Interviewer: How can a nanobody grip a site where greasy side chains sit among charged and polar ones, on helices and loops? The target is a nuclease homologue from Rhodobacterales.

Target sequence: MLKSFSFWACLAASCAISSASFSAPVRPQDVYVIDGDTIDVEGQRYRLVGFDTPETWKPKCNFELQLGKQATARLRTLVTSGQILEINILPGKDKYGRGLAKLLVGGADVGDILRDEGLARSYTGGKRQEWC

Starting nanobody: QVQLQESGGGLVQAGGSLRLSCAASGTIVSRNLTGWYRQAPGKEREFVATILILGGTIYADSVKGRFTISRDNAKNTVYLQMNSLKPEDTAVYYCAVINLGRSPYEEPHHYWGQGTQVTVSS

Folding the sequences together gives this model.
């Protein structure tokens, strides 16, 4: 039937964009929040892509420290919220050897949530702007 | 275009008070990080206070307990109430609005006012 072939072709076209082999539900107890944009999942460290949170390790000013603490606490709240938690593992690693991922809570990217709440900024890599 | 208009600076005796205002246009203060920075002659610009999108406040240690940041969302205005002023508070005070980006690809941007001089004499 021509309908089955057309459906199959559409699925094939979609696979080139996704790393679906690494996208899976995760349990909250398997996710350890390091800071507002970094998590460990079963011993593997991931940088969450698309956003940047202020540094809590060796911050340059009190503003950076306090906002970074709030971002970290908020991510922990999202992880333990009872909503469905999913990780989308992306290809590659950053310069520190961390995996790259997106974390979804209730279907929403945590980076979008944190940016909307003023706890994170847009970031696609490269030079980090100062918070101070 | 974004415009930030500071007012309320001036000369004041040590121990006195001033209230700075920053009226914003072209941006919404309650949807951004907004706050105050200052720069004394020969020094780098330093953080003073910010009010967060959700209403929390953060202060530099040097002003905590003496300065209060607030905002009036209806007037799109941010205030800095400065009490118990010291000669060390002498600086140009800048209003700042920090846009964090709406998506991963939108560049974050800082908007600054022209500054208002605060001079605290002993």

Designer: It must cover the greasy patches without stranding polar groups. Initially, its CDR2 lies against the target's Phe63, Leu67 and Glu117, while CDR3 reaches the loop around Ser122. Numbering is sequential along each chain. All structures and binding outcomes here are predictions from modelled complexes, not measurements.

Interviewer: Is predicted binding lower or higher after G101K in CDR3?

Designer: Much lower. The binder's Gly101 only grazes the target's Arg115 and Ser122, and the variant has no reliable pose. Lysine may bring unwelcome charge near that arginine, or restrict a bend that glycine allows.

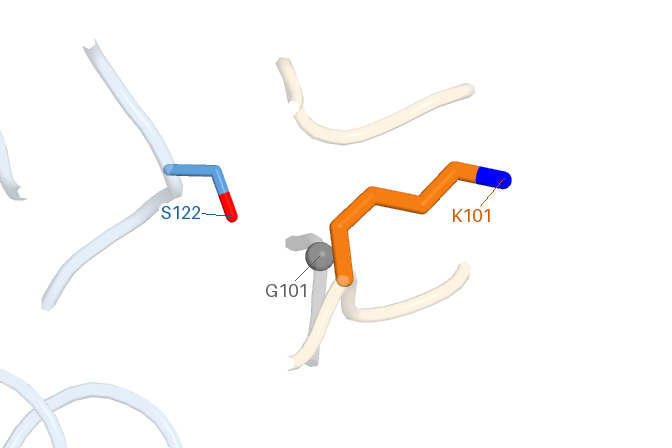
G101K near the target's Ser122, with the old side chain gray, the new one orange and target residues blue. In every panel, a dashed line is a polar contact in that particular model; the text follows the consensus of the predictions, so the two can differ.

Interviewer: What verdict would you give I58V with L100F?

Designer: Strongly unfavourable; predicted binding falls. In CDR2, Ile58 covers the target's Phe63, Gln66 and Leu67. In CDR3, Leu100 nestles against the target's Gly118, Ala120, Arg121 and Trp131, its backbone hydrogen-bonding to Ser122. No dependable pose remains, and either mutation could be responsible.

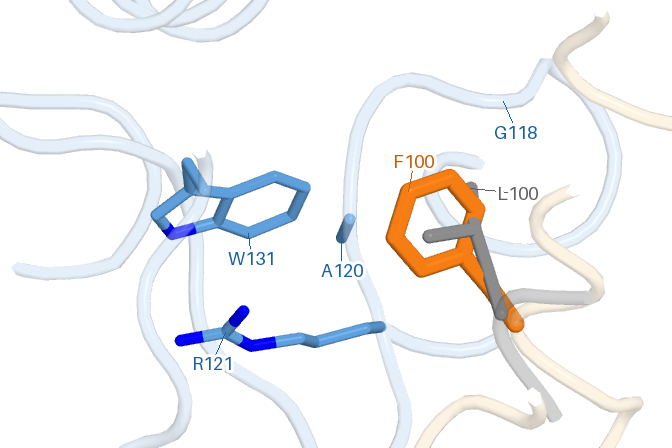
L100F with the target's Gly118, Ala120, Arg121 and Trp131.

Interviewer: In what direction, if any, would S103E move binding?

Designer: Sharply downward, by prediction. The binder's Ser103 makes a backbone hydrogen bond to the target's Ser122. With glutamate the placement is uncertain; perhaps a longer, charged side chain unsettles this stretch of CDR3.

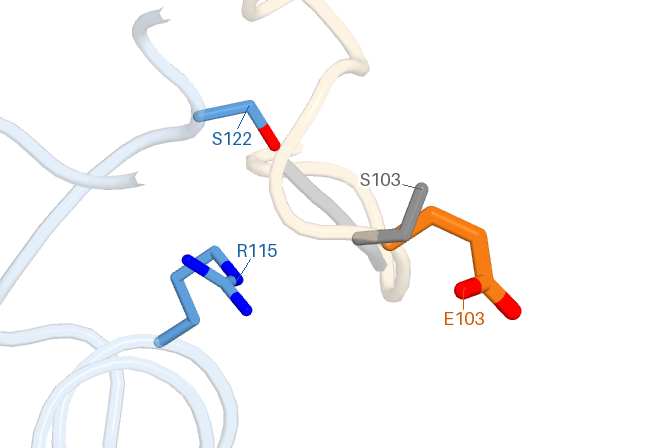
S103E with the target's Arg115 and Ser122.

Interviewer: Assume L100W alone were introduced. Is binding predicted to drop?

Designer: Yes, steeply, and no convincing pose emerges. Tryptophan is hydrophobic like leucine, but I infer that its broad, rigid rings fit poorly between the target's Ala120 and Trp131.

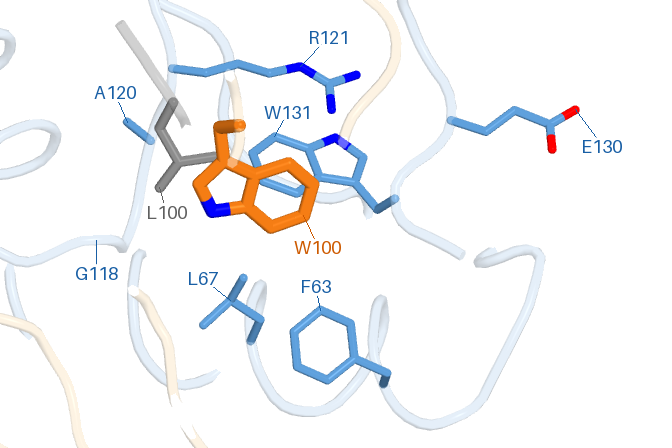
L100W with target residues including Ala120, Arg121 and Trp131.

Interviewer: Is predicted binding lower or higher with H110F?

Designer: Far lower. His110, in CDR3, just brushes the target's Gln129 and Glu130. Phenylalanine gives up histidine's hydrogen-bonding ability, but such faint contacts don't explain why the pose becomes unreliable.

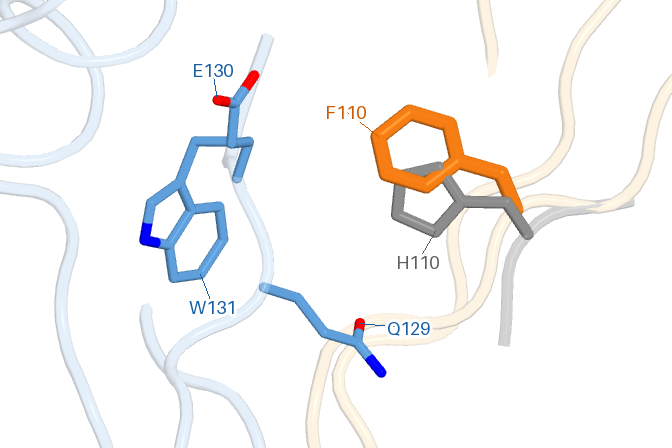
H110F with the target's Gln129, Glu130 and Trp131.

Interviewer: Your verdict on L100G with E106L?

Designer: Unfavourable; expected binding goes down, with no trustworthy pose. Glycine removes the side chain lying against the target's Trp131. Leucine replaces CDR3's Glu106, which has a backbone hydrogen bond to the target's Ser122. Their effects can't be separated.

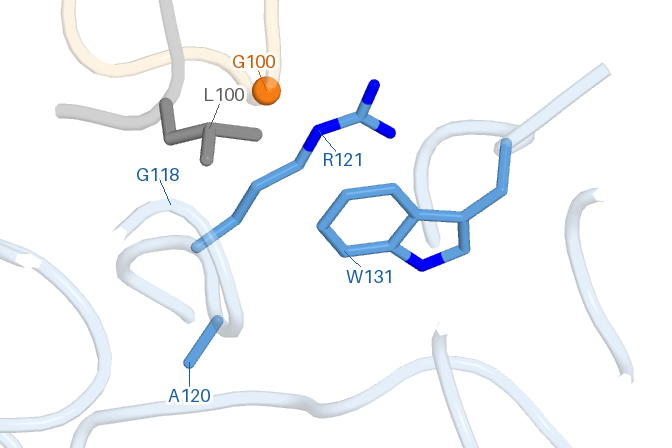
L100G with the target's Gly118, Ala120, Arg121 and Trp131.

Interviewer: Which way would T50N with L100S move binding?

Designer: Downward, in the prediction. CDR2's Thr50 rests on the target's Phe63, and Leu100 on its loop. Both replacements are more polar and might cover those surfaces poorly, though the pose is too uncertain to tell.

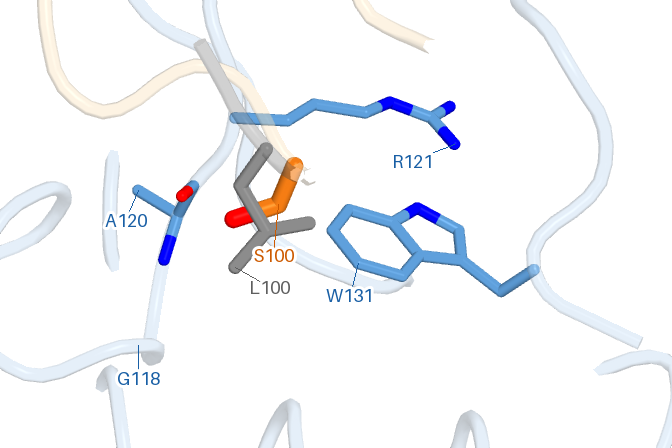
L100S with the target's Gly118, Ala120, Arg121 and Trp131.

Interviewer: Suppose R102Y is introduced. Is binding predicted to drop?

Designer: Yes, heavily. CDR3's Arg102 only skims the target's Arg115 and Ser122, yet tyrosine leaves no credible pose. The lost charge or flexibility may matter, but these contacts don't establish that.

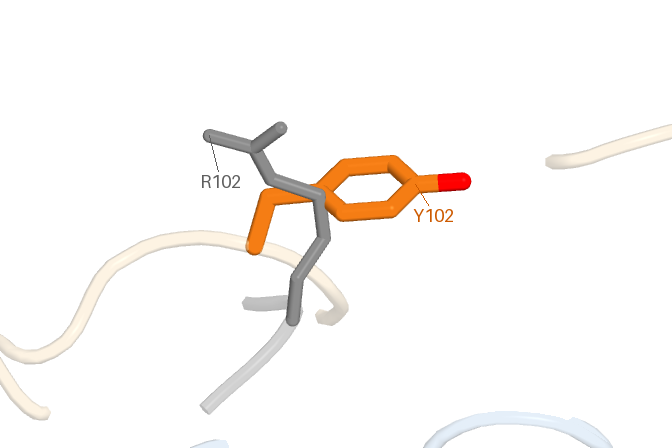
R102Y, with no target residue close enough to draw.

Interviewer: Lower or higher after L100I with P104L?

Designer: Predicted binding is much lower, and the placement doubtful. Isoleucine moves Leu100's branch closer to the backbone. The binder's Pro104 leans on the target's Gly50 and Arg115, and losing its ring could loosen CDR3. Neither mutation can be singled out.

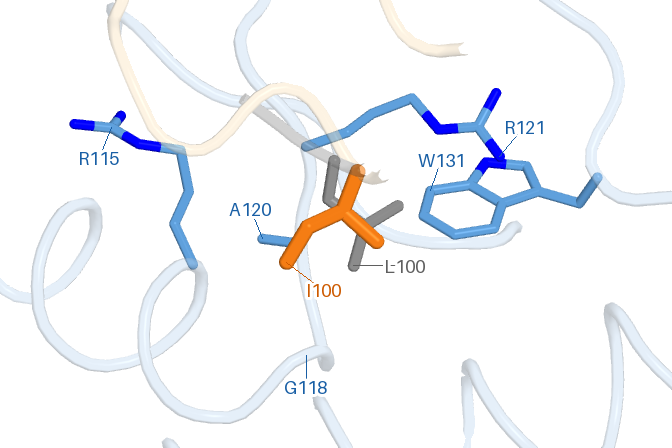
L100I with the target's Arg115, Gly118, Ala120, Arg121 and Trp131.

Interviewer: How would you judge T50L with Y105H?

Designer: Very unfavourable for predicted binding. Leucine adds bulk where Thr50 meets the target's Phe63, and histidine shrinks the ring that CDR3's Tyr105 lays on the target's Thr124. Without a settled pose, either remains suspect. The starting nanobody is still the best design so far.

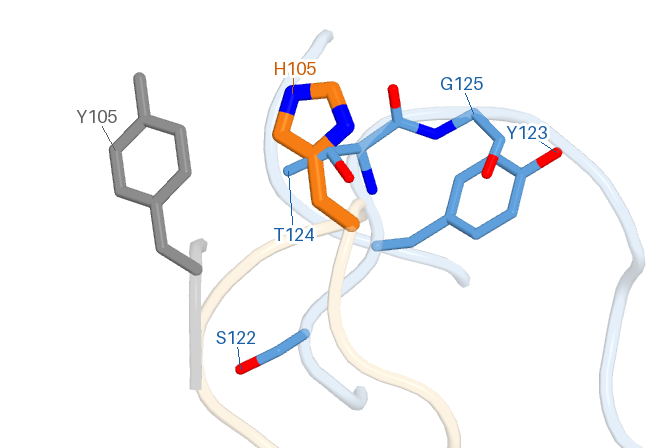
Y105H with the target's Ser122, Tyr123, Thr124 and Gly125.

Interviewer: In what direction would R31K with T57A move binding?

Designer: Strongly upward, by prediction. Neither position, in CDR1 and CDR2 respectively, touches the target steadily before or after. Elsewhere, the binder's Leu33 gains contact with the target's Phe63, while its Leu52 leaves the target's Leu67. The loops may settle differently, but the contacts don't explain so large a gain. Both mutations carry forward in the best design so far.

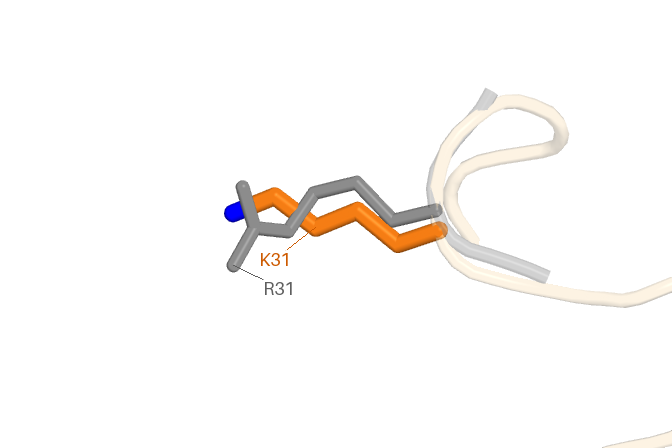
R31K, with no target residue near enough to show.

Interviewer: Assume Y105D is added. Is binding predicted to drop?

Designer: Yes, greatly, with no secure pose. A short, charged aspartate probably cannot replace the ring of Tyr105 against the target's Thr124.

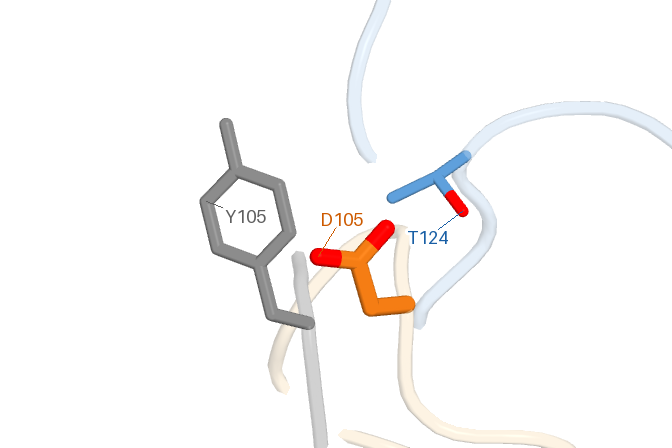
Y105D beside the target's Thr124.

Interviewer: Is predicted binding lower or higher after G101Y with S103K?

Designer: Far lower than for the best design so far, and the pose is unresolved. Gly101 lies near the target's Arg115, and Ser103 has its backbone bond to the target's Ser122. Both grow larger, as in the earlier single mutations, suggesting that this stretch needs small residues.

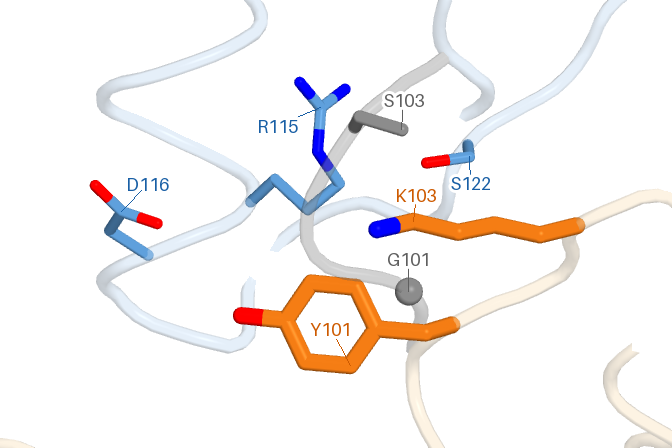
G101Y and S103K with the target's Arg115, Asp116 and Ser122.

Interviewer: What verdict would you give H109F?

Designer: Favourable; predicted binding goes up. Neither residue at this CDR3 position holds a steady target contact, so the effect is presumably indirect. The binder's Leu52 and Ile58 now reach the target's Gln70, and its Asp61 gains a backbone hydrogen bond to the target's Asn62. Meanwhile, the binder's Leu33 and Thr50 leave the target's Phe63, and its Ile53 leaves Gly118. H109F joins the best design so far.

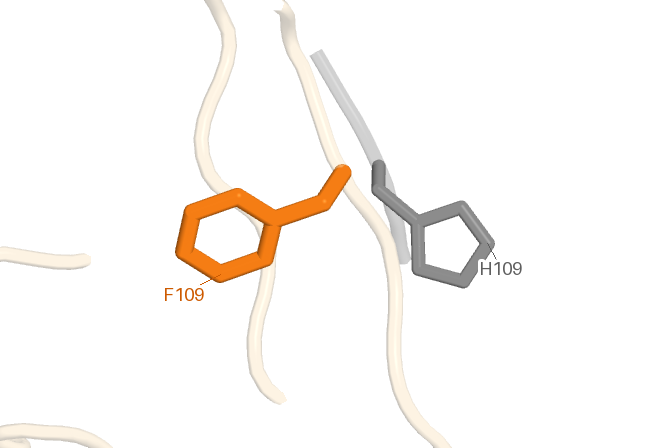
H109F, with the old binder overlaid on the new pose and no target residue close enough to draw.

Interviewer: Which way would L54E with L100I move binding?

Designer: Downward, in the prediction. CDR2's Leu54 rests on the target's Glu117; glutamate keeps that contact but puts like charges together. Leu100 by now lies only against the target's Trp131, whereas isoleucine also reaches Gly118 and Ala120 and makes a backbone hydrogen bond to Arg121. The binder's Ile98 gains the target's Phe63, and its Arg102 a backbone bond to Ser122. However, Arg102 loses a salt bridge to the target's Asp116, and Pro104 comes off the target's Arg115. Repulsion and the lost bridge plausibly outweigh the gains, though neither mutation is isolated.

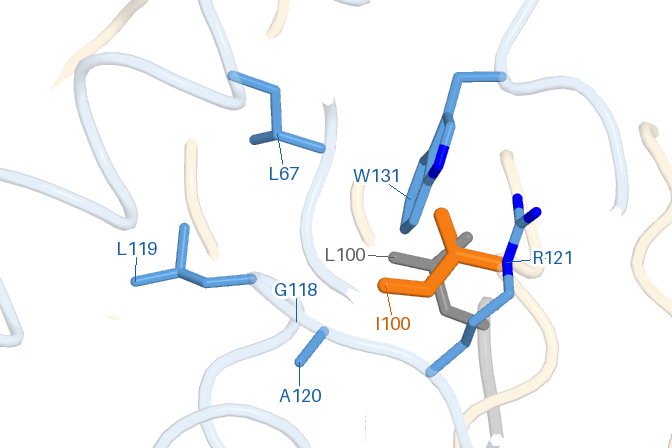
L100I with target residues including Gly118, Ala120, Arg121 and Trp131.

Interviewer: Which design is best overall?

Designer: The one carrying R31K, T57A and H109F. Its predicted binding is far better than the start's, with a confidently modelled interface.

Final sequence: QVQLQESGGGLVQAGGSLRLSCAASGTIVSKNLTGWYRQAPGKEREFVATILILGGAIYADSVKGRFTISRDNAKNTVYLQMNSLKPEDTAVYYCAVINLGRSPYEEPFHYWGQGTQVTVSS

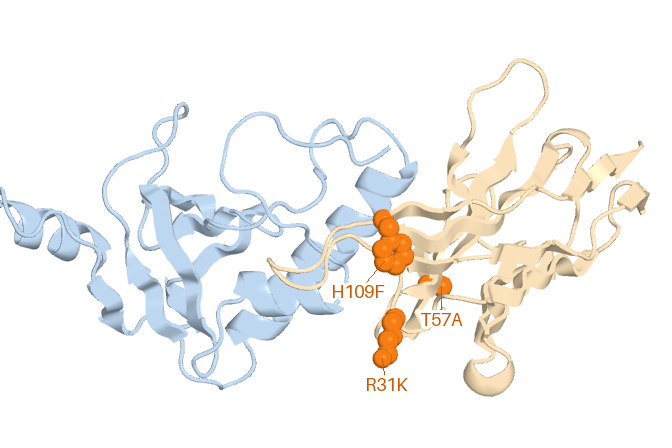
The final complex, target pale blue and binder pale orange, with side chains that differ from the start as orange spheres.

Interviewer: So what does this target want from a binder?

Designer: The predictions favor hydrophobic cover over its helical Phe63, Leu67 and Gln70, supplied by the binder's Leu33, Phe47, Leu52 and Ile58. Alongside, the framework's polar Asp61 hydrogen-bonds to the target's Asn62 and Gln66, and its Lys64 to Gln66. The binder's uncharged Ile53 and Leu54 rest against the target's Glu117.

In CDR3, they favor Leu100 against the target's Trp131, positively charged Arg102 at its Asp116, and Pro104 on its Arg115, with small residues at binder positions 101 and 103 and with Tyr105 and His110 retained. They argue against bulky rings at 100, tyrosine at 102, acids at 103 or 105, and probably an acid facing the target's Glu117. The predicted gains come from positions without steady target contact, with the contacting side chains preserved.